User: The target is a DUF7426 domain-containing protein from an unclassified Curtobacterium, possibly just one domain of it.

Target sequence: MTFRDYYELADPLVLPIRGKGYEIPPATASAVVRYRKYQGLIERLQAGEEGVVITDADRITDDEYQRMFLGSALDEMRADGIHPGVIEHAATTAMGDAMAGREVAERMWNSIDPKASKPEPTPAPETDSTPSPSTDEATTTS

Starting minibinder: NEEKEKKIKSYEKMIEKYEEEIKKIEEIMEEQGDGLTEEEKREAKEELFVIKINKFVVLREMVNALQ

Predicted complex (target, then binder):
């Protein structure tokens, strides 16, 4: 029995932003455990349970959350000037990958484009119907 | 302050909307479970997970704002 490279077994998450693929290191087991604990505490508070105490050690700030799920990719994204909202979306996608699986992460990532999440039973190869270069200056939103 | 309370109320509305969507999907899966294809079941579970994750992100932000 031989041990294979972790990345060969885990198929790394790569998030494309402005044409660059950011490889996201897998979340550590301690990060997942910490987040599940915090998630549980928040769910109990939301359910109205009394006596729930969130200590400073339990609390996860936005920056800690991003560090936990993006690792070194966070530094790379910030150095490249990626918008903070996109970084937060990437962190949430990475959290979904770690906690719920790659299929959920893909759906999370594509949720910026609702058409990409259209529930079609068969992904037909419709290569001819999408010739458009993306120009987002269409002013359908205010 | 007043802006903090507005933000918390906004979070509460978002959470309520997500809970409503979750309930709709769960009711469909419960009522039509035998009538759904395996692909339809998988897609519903995936969408349910996405909505639950988005709800949890808002819950986390609301808890942080209250502290």

Expert: Every structure and outcome here is predicted by computation, and none is measured.

User: What does K17E/L59K/V63Y do in the first trial?

Expert: It is far superior by the score and becomes the baseline. The starting design has no reliable placement on the target. Now binder Tyr63 rests against target Ile42, Leu45 and Ile54, a hydrophobic patch that plausibly suits a large ring. Binder Lys59 makes a backbone hydrogen bond with target Gln46, and Glu17, on the binder's first helix, forms a salt bridge with target Lys115. The replacements share the credit.

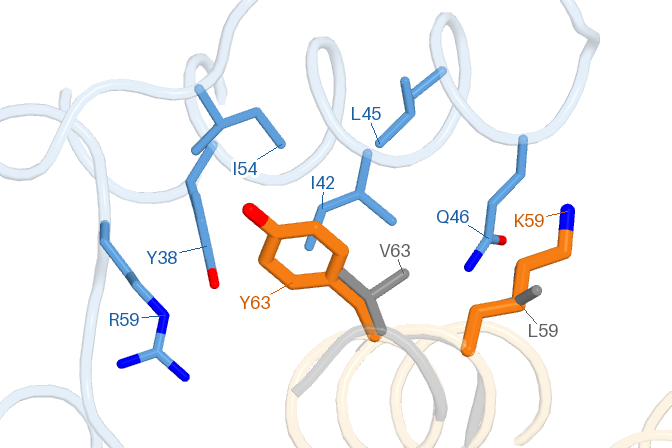
V63Y and L59K near target Ile42, Leu45, Gln46 and Ile54, with the old binder overlaid on the new pose: old side chains gray, new ones orange, target residues blue. Here and below, any dashes link polar atoms that lie close in one sampled model; only those that persist from model to model count as bonds in the text.

User: What about F56W/R60I, on the second helix?

Expert: A weaker binder is expected. Binder Phe56 lies against target Tyr35, Gln39, Ile42 and Glu43, whereas Trp56, in a shifted pose, meets Gln39 and Met99. Binder Ile60 keeps hydrophobic contacts but cannot make Arg60's salt bridges to target Asp62 and Glu88, which may explain part of the decline.

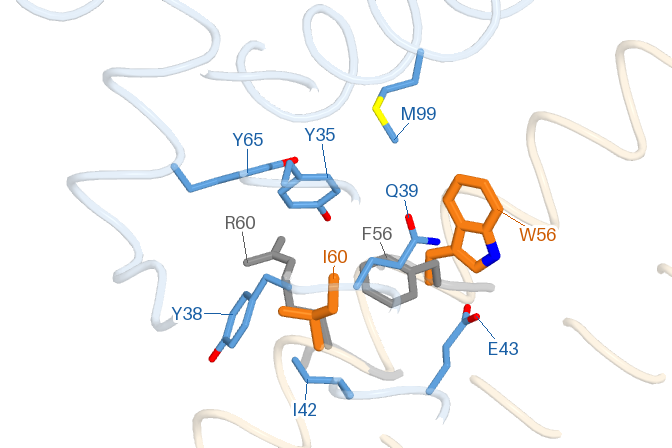
R60I and F56W with target Tyr35, Tyr38, Gln39, Ile42 and Met99.

User: And F56Q alone?

Expert: By the score it is far inferior, with no dependable pose. Polar glutamine replaces the ring lying across target Tyr35 and Ile42, suggesting that this baseline relies on that packing.

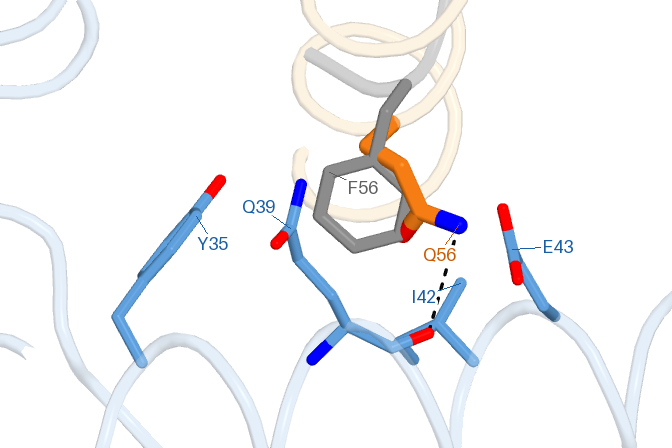
F56Q beside target Tyr35, Gln39, Ile42 and Glu43.

User: How does E3Q/F56I fare?

Expert: Predicted binding is much weaker, and the placement becomes uncertain. Binder Glu3 has no consistent target contact, so suspicion falls on position 56, where branched isoleucine may not reproduce the flat ring's fit.

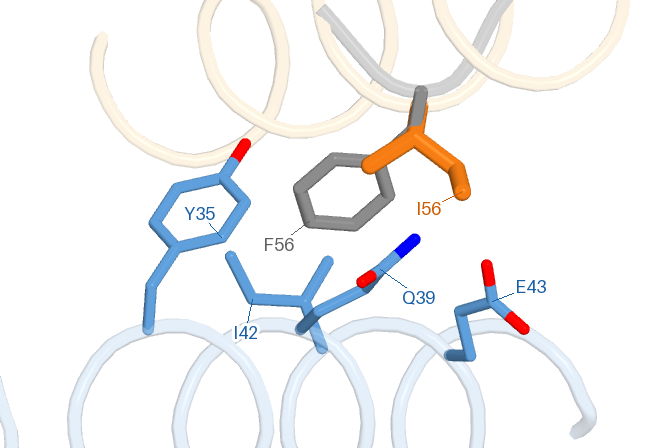
F56I overlaid on the earlier pose, near target Tyr35, Gln39 and Ile42.

User: What happens with E46N/I53L?

Expert: This pair is superior by the score and is carried forward. Binder Glu46 has a salt bridge to target Arg107 but sits near the like-charged Glu103. Neutral Asn46 gives up the bridge and hydrogen-bonds to Glu103, probably easing repulsion. Binder Leu53 keeps isoleucine's contacts with target Met95 and Met108 and adds Met99. Binder Asn64 also gains hydrogen bonds to target Tyr38 and the Ile60 backbone. Either replacement could drive the gain.

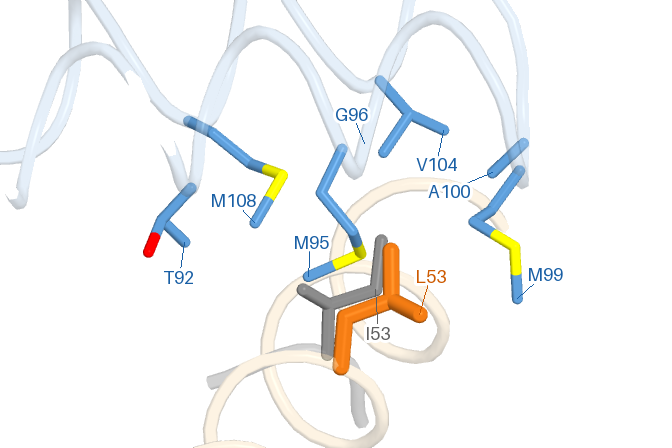
I53L among target Met95, Met99 and Met108.

User: Next is F56M.

Expert: It is expected to be a much weaker binder, with no credible pose. Methionine is hydrophobic but flexible, so hydrophobicity alone seems insufficient to replace the ring against target Tyr35, Gln39 and Ile42.

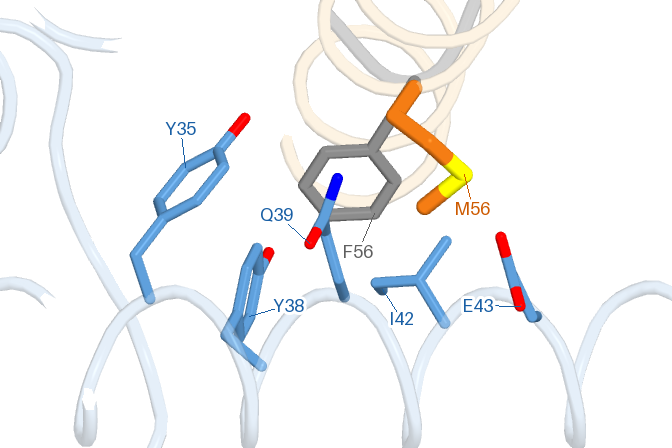
F56M beside target Tyr35, Gln39 and Ile42.

User: What does E47K do?

Expert: The variant is far inferior by the score and cannot be placed reliably. Binder Glu47 only grazes target Arg107, so lost contact hardly explains this. Putting a positive charge near that arginine may be the cause.

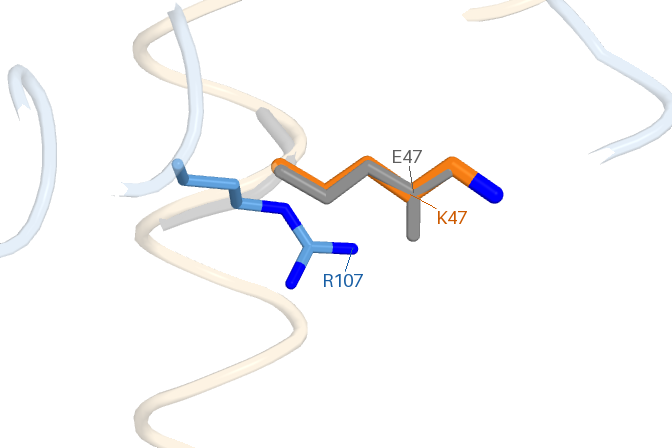
E47K overlaid on the earlier pose, beside target Arg107.

User: How about F56Y/R60K?

Expert: Much weaker binding is predicted, with no settled pose. Tyrosine adds a hydroxyl to the binder ring by target Tyr35. Lysine keeps binder Arg60's charge but lacks its broad guanidinium group, and may not preserve its bridge to target Asp62 or its packing against Tyr38, Ile42 and Tyr65. The effects cannot be separated.

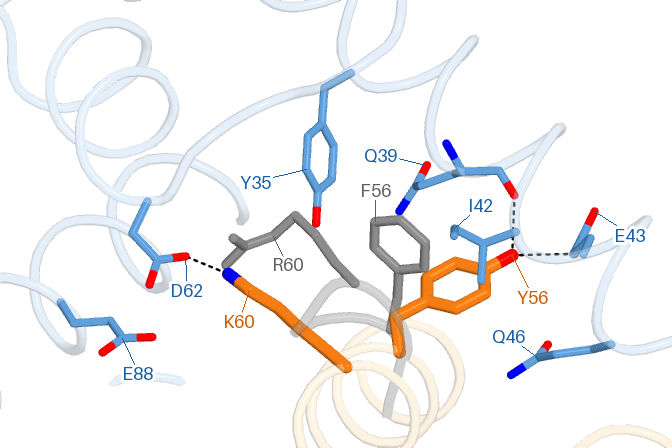
R60K and F56Y with target Tyr35, Ile42, Asp62 and Glu88.

User: And L53A/K59P?

Expert: By the score this is far inferior, and the pose is unresolved. Alanine removes most of the binder side chain lying against target Met95, Met99 and Met108. Proline removes binder Lys59's salt bridge to target Glu43 and could distort the helix.

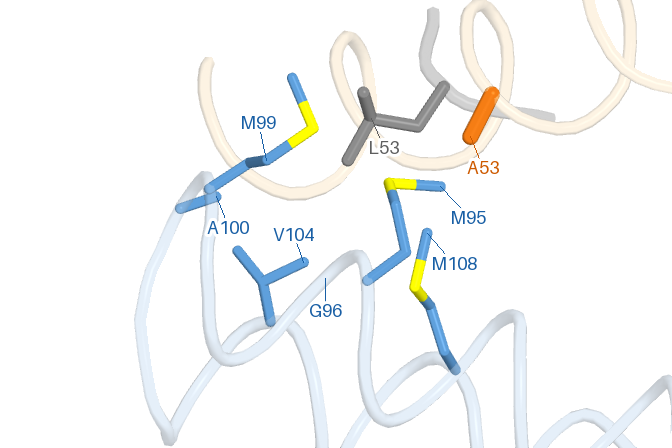
L53A facing target Met95, Met99 and Met108.

User: What if L53A comes with F56Y?

Expert: A much weaker binder is again expected, without a trustworthy pose. Both the contact with the target's methionines and the ring by target Tyr35 are altered. Neither replacement has been tried alone, so neither can take the blame.

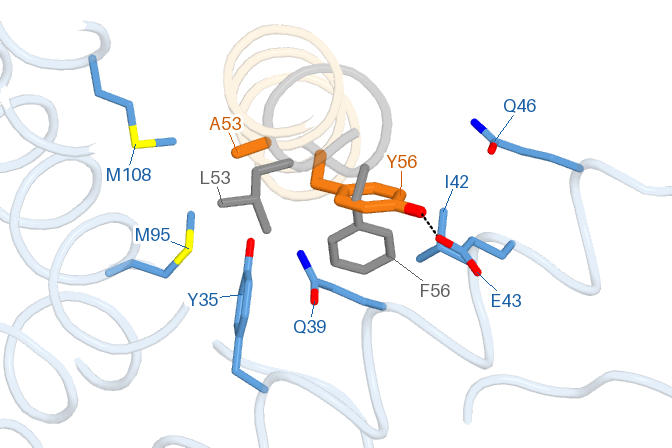
F56Y and L53A with target Tyr35, Ile42, Met95 and Met108.

User: Where does R42M/K59N land?

Expert: It is far inferior by the score, with no convincing placement. In the baseline, binder Arg42 pairs with target Glu103, and binder Lys59 with target Glu43. Neutral side chains cannot make these salt bridges, a likely reason for the drop.

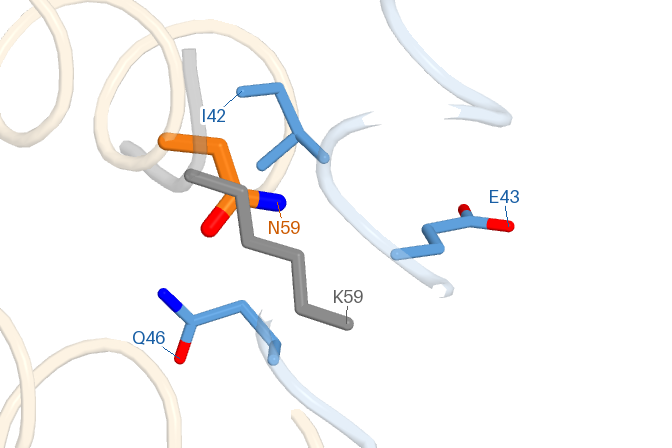
K59N near target Ile42, Glu43 and Gln46.

User: What comes of N54F/F56Q?

Expert: It is expected to be a stronger binder and becomes the baseline. Binder Asn54 only brushes target Thr92 and Met108, while Phe54 packs against both, plus His89 and Ser111. The pose shifts, and binder Gln56 contacts target Gln39, including through a backbone hydrogen bond. Since F56Q alone is far inferior on an earlier baseline, the new ring probably supplies an anchor that makes the old one dispensable.

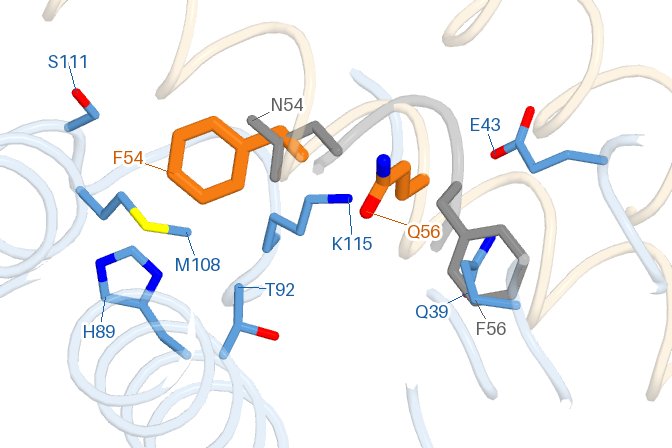
N54F and F56Q with target Gln39, His89, Thr92, Met108 and Ser111.

User: How does V50I/K59R compare?

Expert: It is inferior by the score. Binder Ile50 adds target Val104 to valine's contacts with Arg107 and Met108, but binder Asn46 loses its hydrogen bond to target Glu103. Binder Arg59 only skims target Glu43 and Gln46, without lysine's salt bridge or backbone hydrogen bond. Those losses may outweigh the added packing.

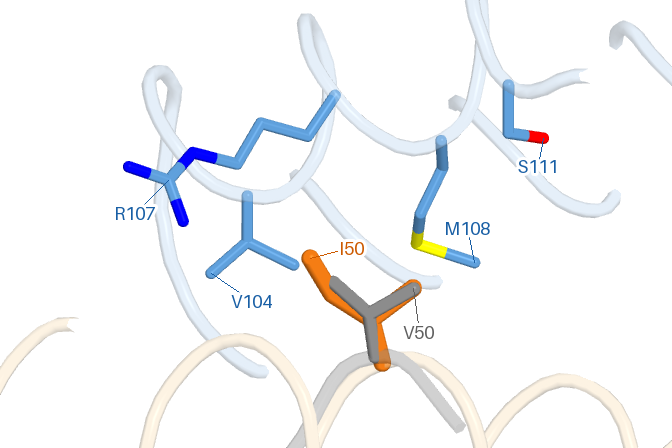
V50I against target Val104, Arg107 and Met108.

User: And E17S/E43Q/V50I?

Expert: Binding is predicted to be much weaker, with no reliable pose. Binder Glu17 no longer contacts the target consistently. Neutralizing binder Glu43 removes a like charge near target Glu103, but also a salt bridge to Arg107. That loss, or extra bulk at binder position 50, could be responsible.

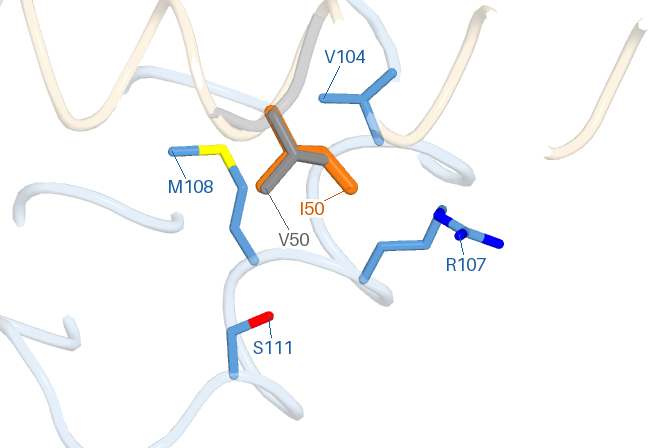
V50I overlaid on the earlier pose, near target Val104, Arg107 and Met108.

User: What does Q56M/V57P give?

Expert: By the score, a far inferior design. Binder Met56 reaches target Tyr35, Gln39 and Ile42 but loses the backbone hydrogen bond. Pro57 rests on target Met95, where valine makes only light contact, and may bend the binder's helix. The pose shifts, and although binder Arg60 gains a hydrogen bond to the target's Ile60 backbone, binder Arg42, Glu43 and Asn46 lose their polar links to target Glu103 and Arg107.

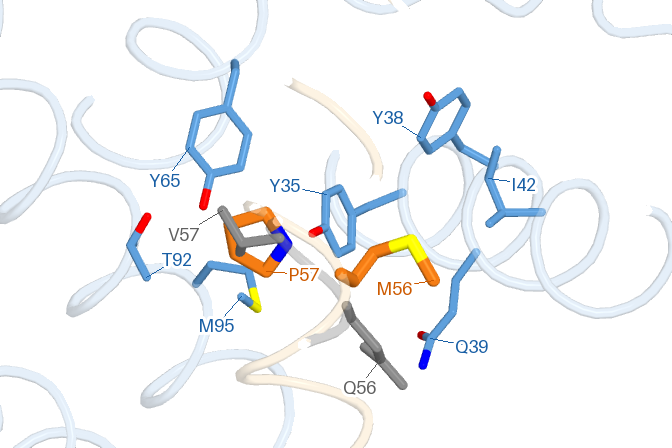
Q56M and V57P with target Tyr35, Gln39, Ile42 and Met95.

User: What about V50A?

Expert: A stronger binder is expected, and the replacement is kept. Binder Val50 presses against target Arg107 and Met108, while alanine touches them and Val104 only lightly. The pose shifts, and binder Asn46 gains packing against target Val104. A smaller side chain may let the helix settle better, consistent with both Ile50 variants being inferior.

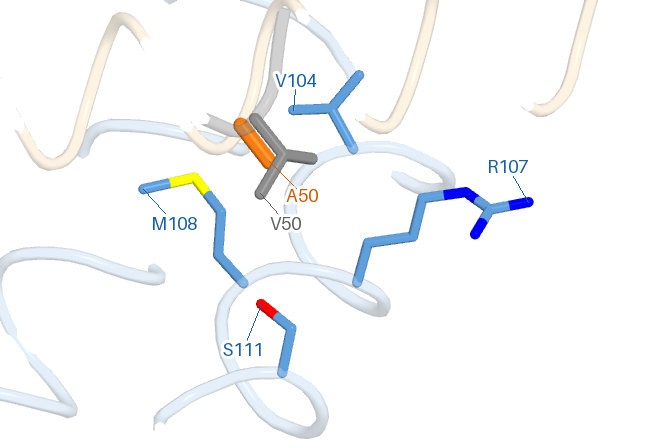
V50A beside target Val104, Arg107 and Met108.

User: Which design is best overall, and what does this target want?

Expert: The V50A variant is best, far superior to the start by the score and with a confidently predicted interface. It carries K17E/E46N/V50A/I53L/N54F/F56Q/L59K/V63Y.

Final sequence: NEEKEKKIKSYEKMIEEYEEEIKKIEEIMEEQGDGLTEEEKREAKNELFAIKLFKQVVKREMYNALQ

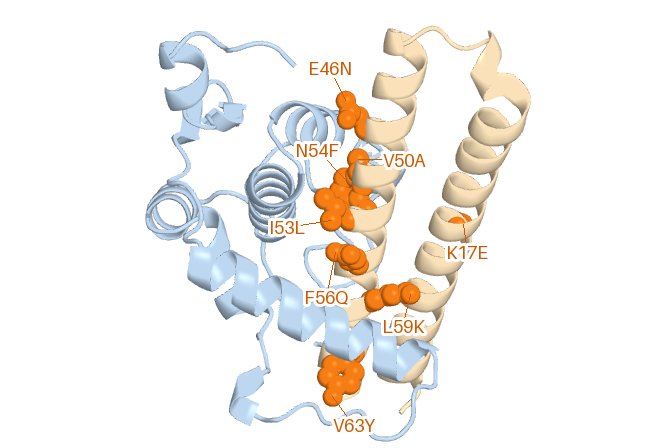
The final complex, with the target pale blue, the binder pale orange and side chains that differ from the start as orange spheres.

The predictions favor an interface carried by the binder's second helix, with large hydrophobic side chains as anchors. Binder Phe49 meets target Ala100 and Val104, Leu53 meets Met95 and Met108, Phe54 meets His89, Thr92 and Met108, and Tyr63 meets Tyr38, Ile42, Leu45 and Ile54. Binder position 50 does best small. At binder position 56, phenylalanine is favored until Phe54 is present, when glutamine serves.

Around these anchors, they favor complementary polar groups: binder Arg42 and neutral Asn46 for target Glu103, binder Glu47 for target Arg107, binder Lys59 for target Glu43, binder Arg60 for target Asp62 and Glu88, and binder Asn64 for target Tyr38 and Asp62.

They disfavor lysine at binder position 47. On the less certain evidence of combined replacements, they also disfavor proline in this helix, alanine at 53, extra bulk at 50, and replacing the binder's salt-bridging Arg42, Glu43, Lys59 or Arg60.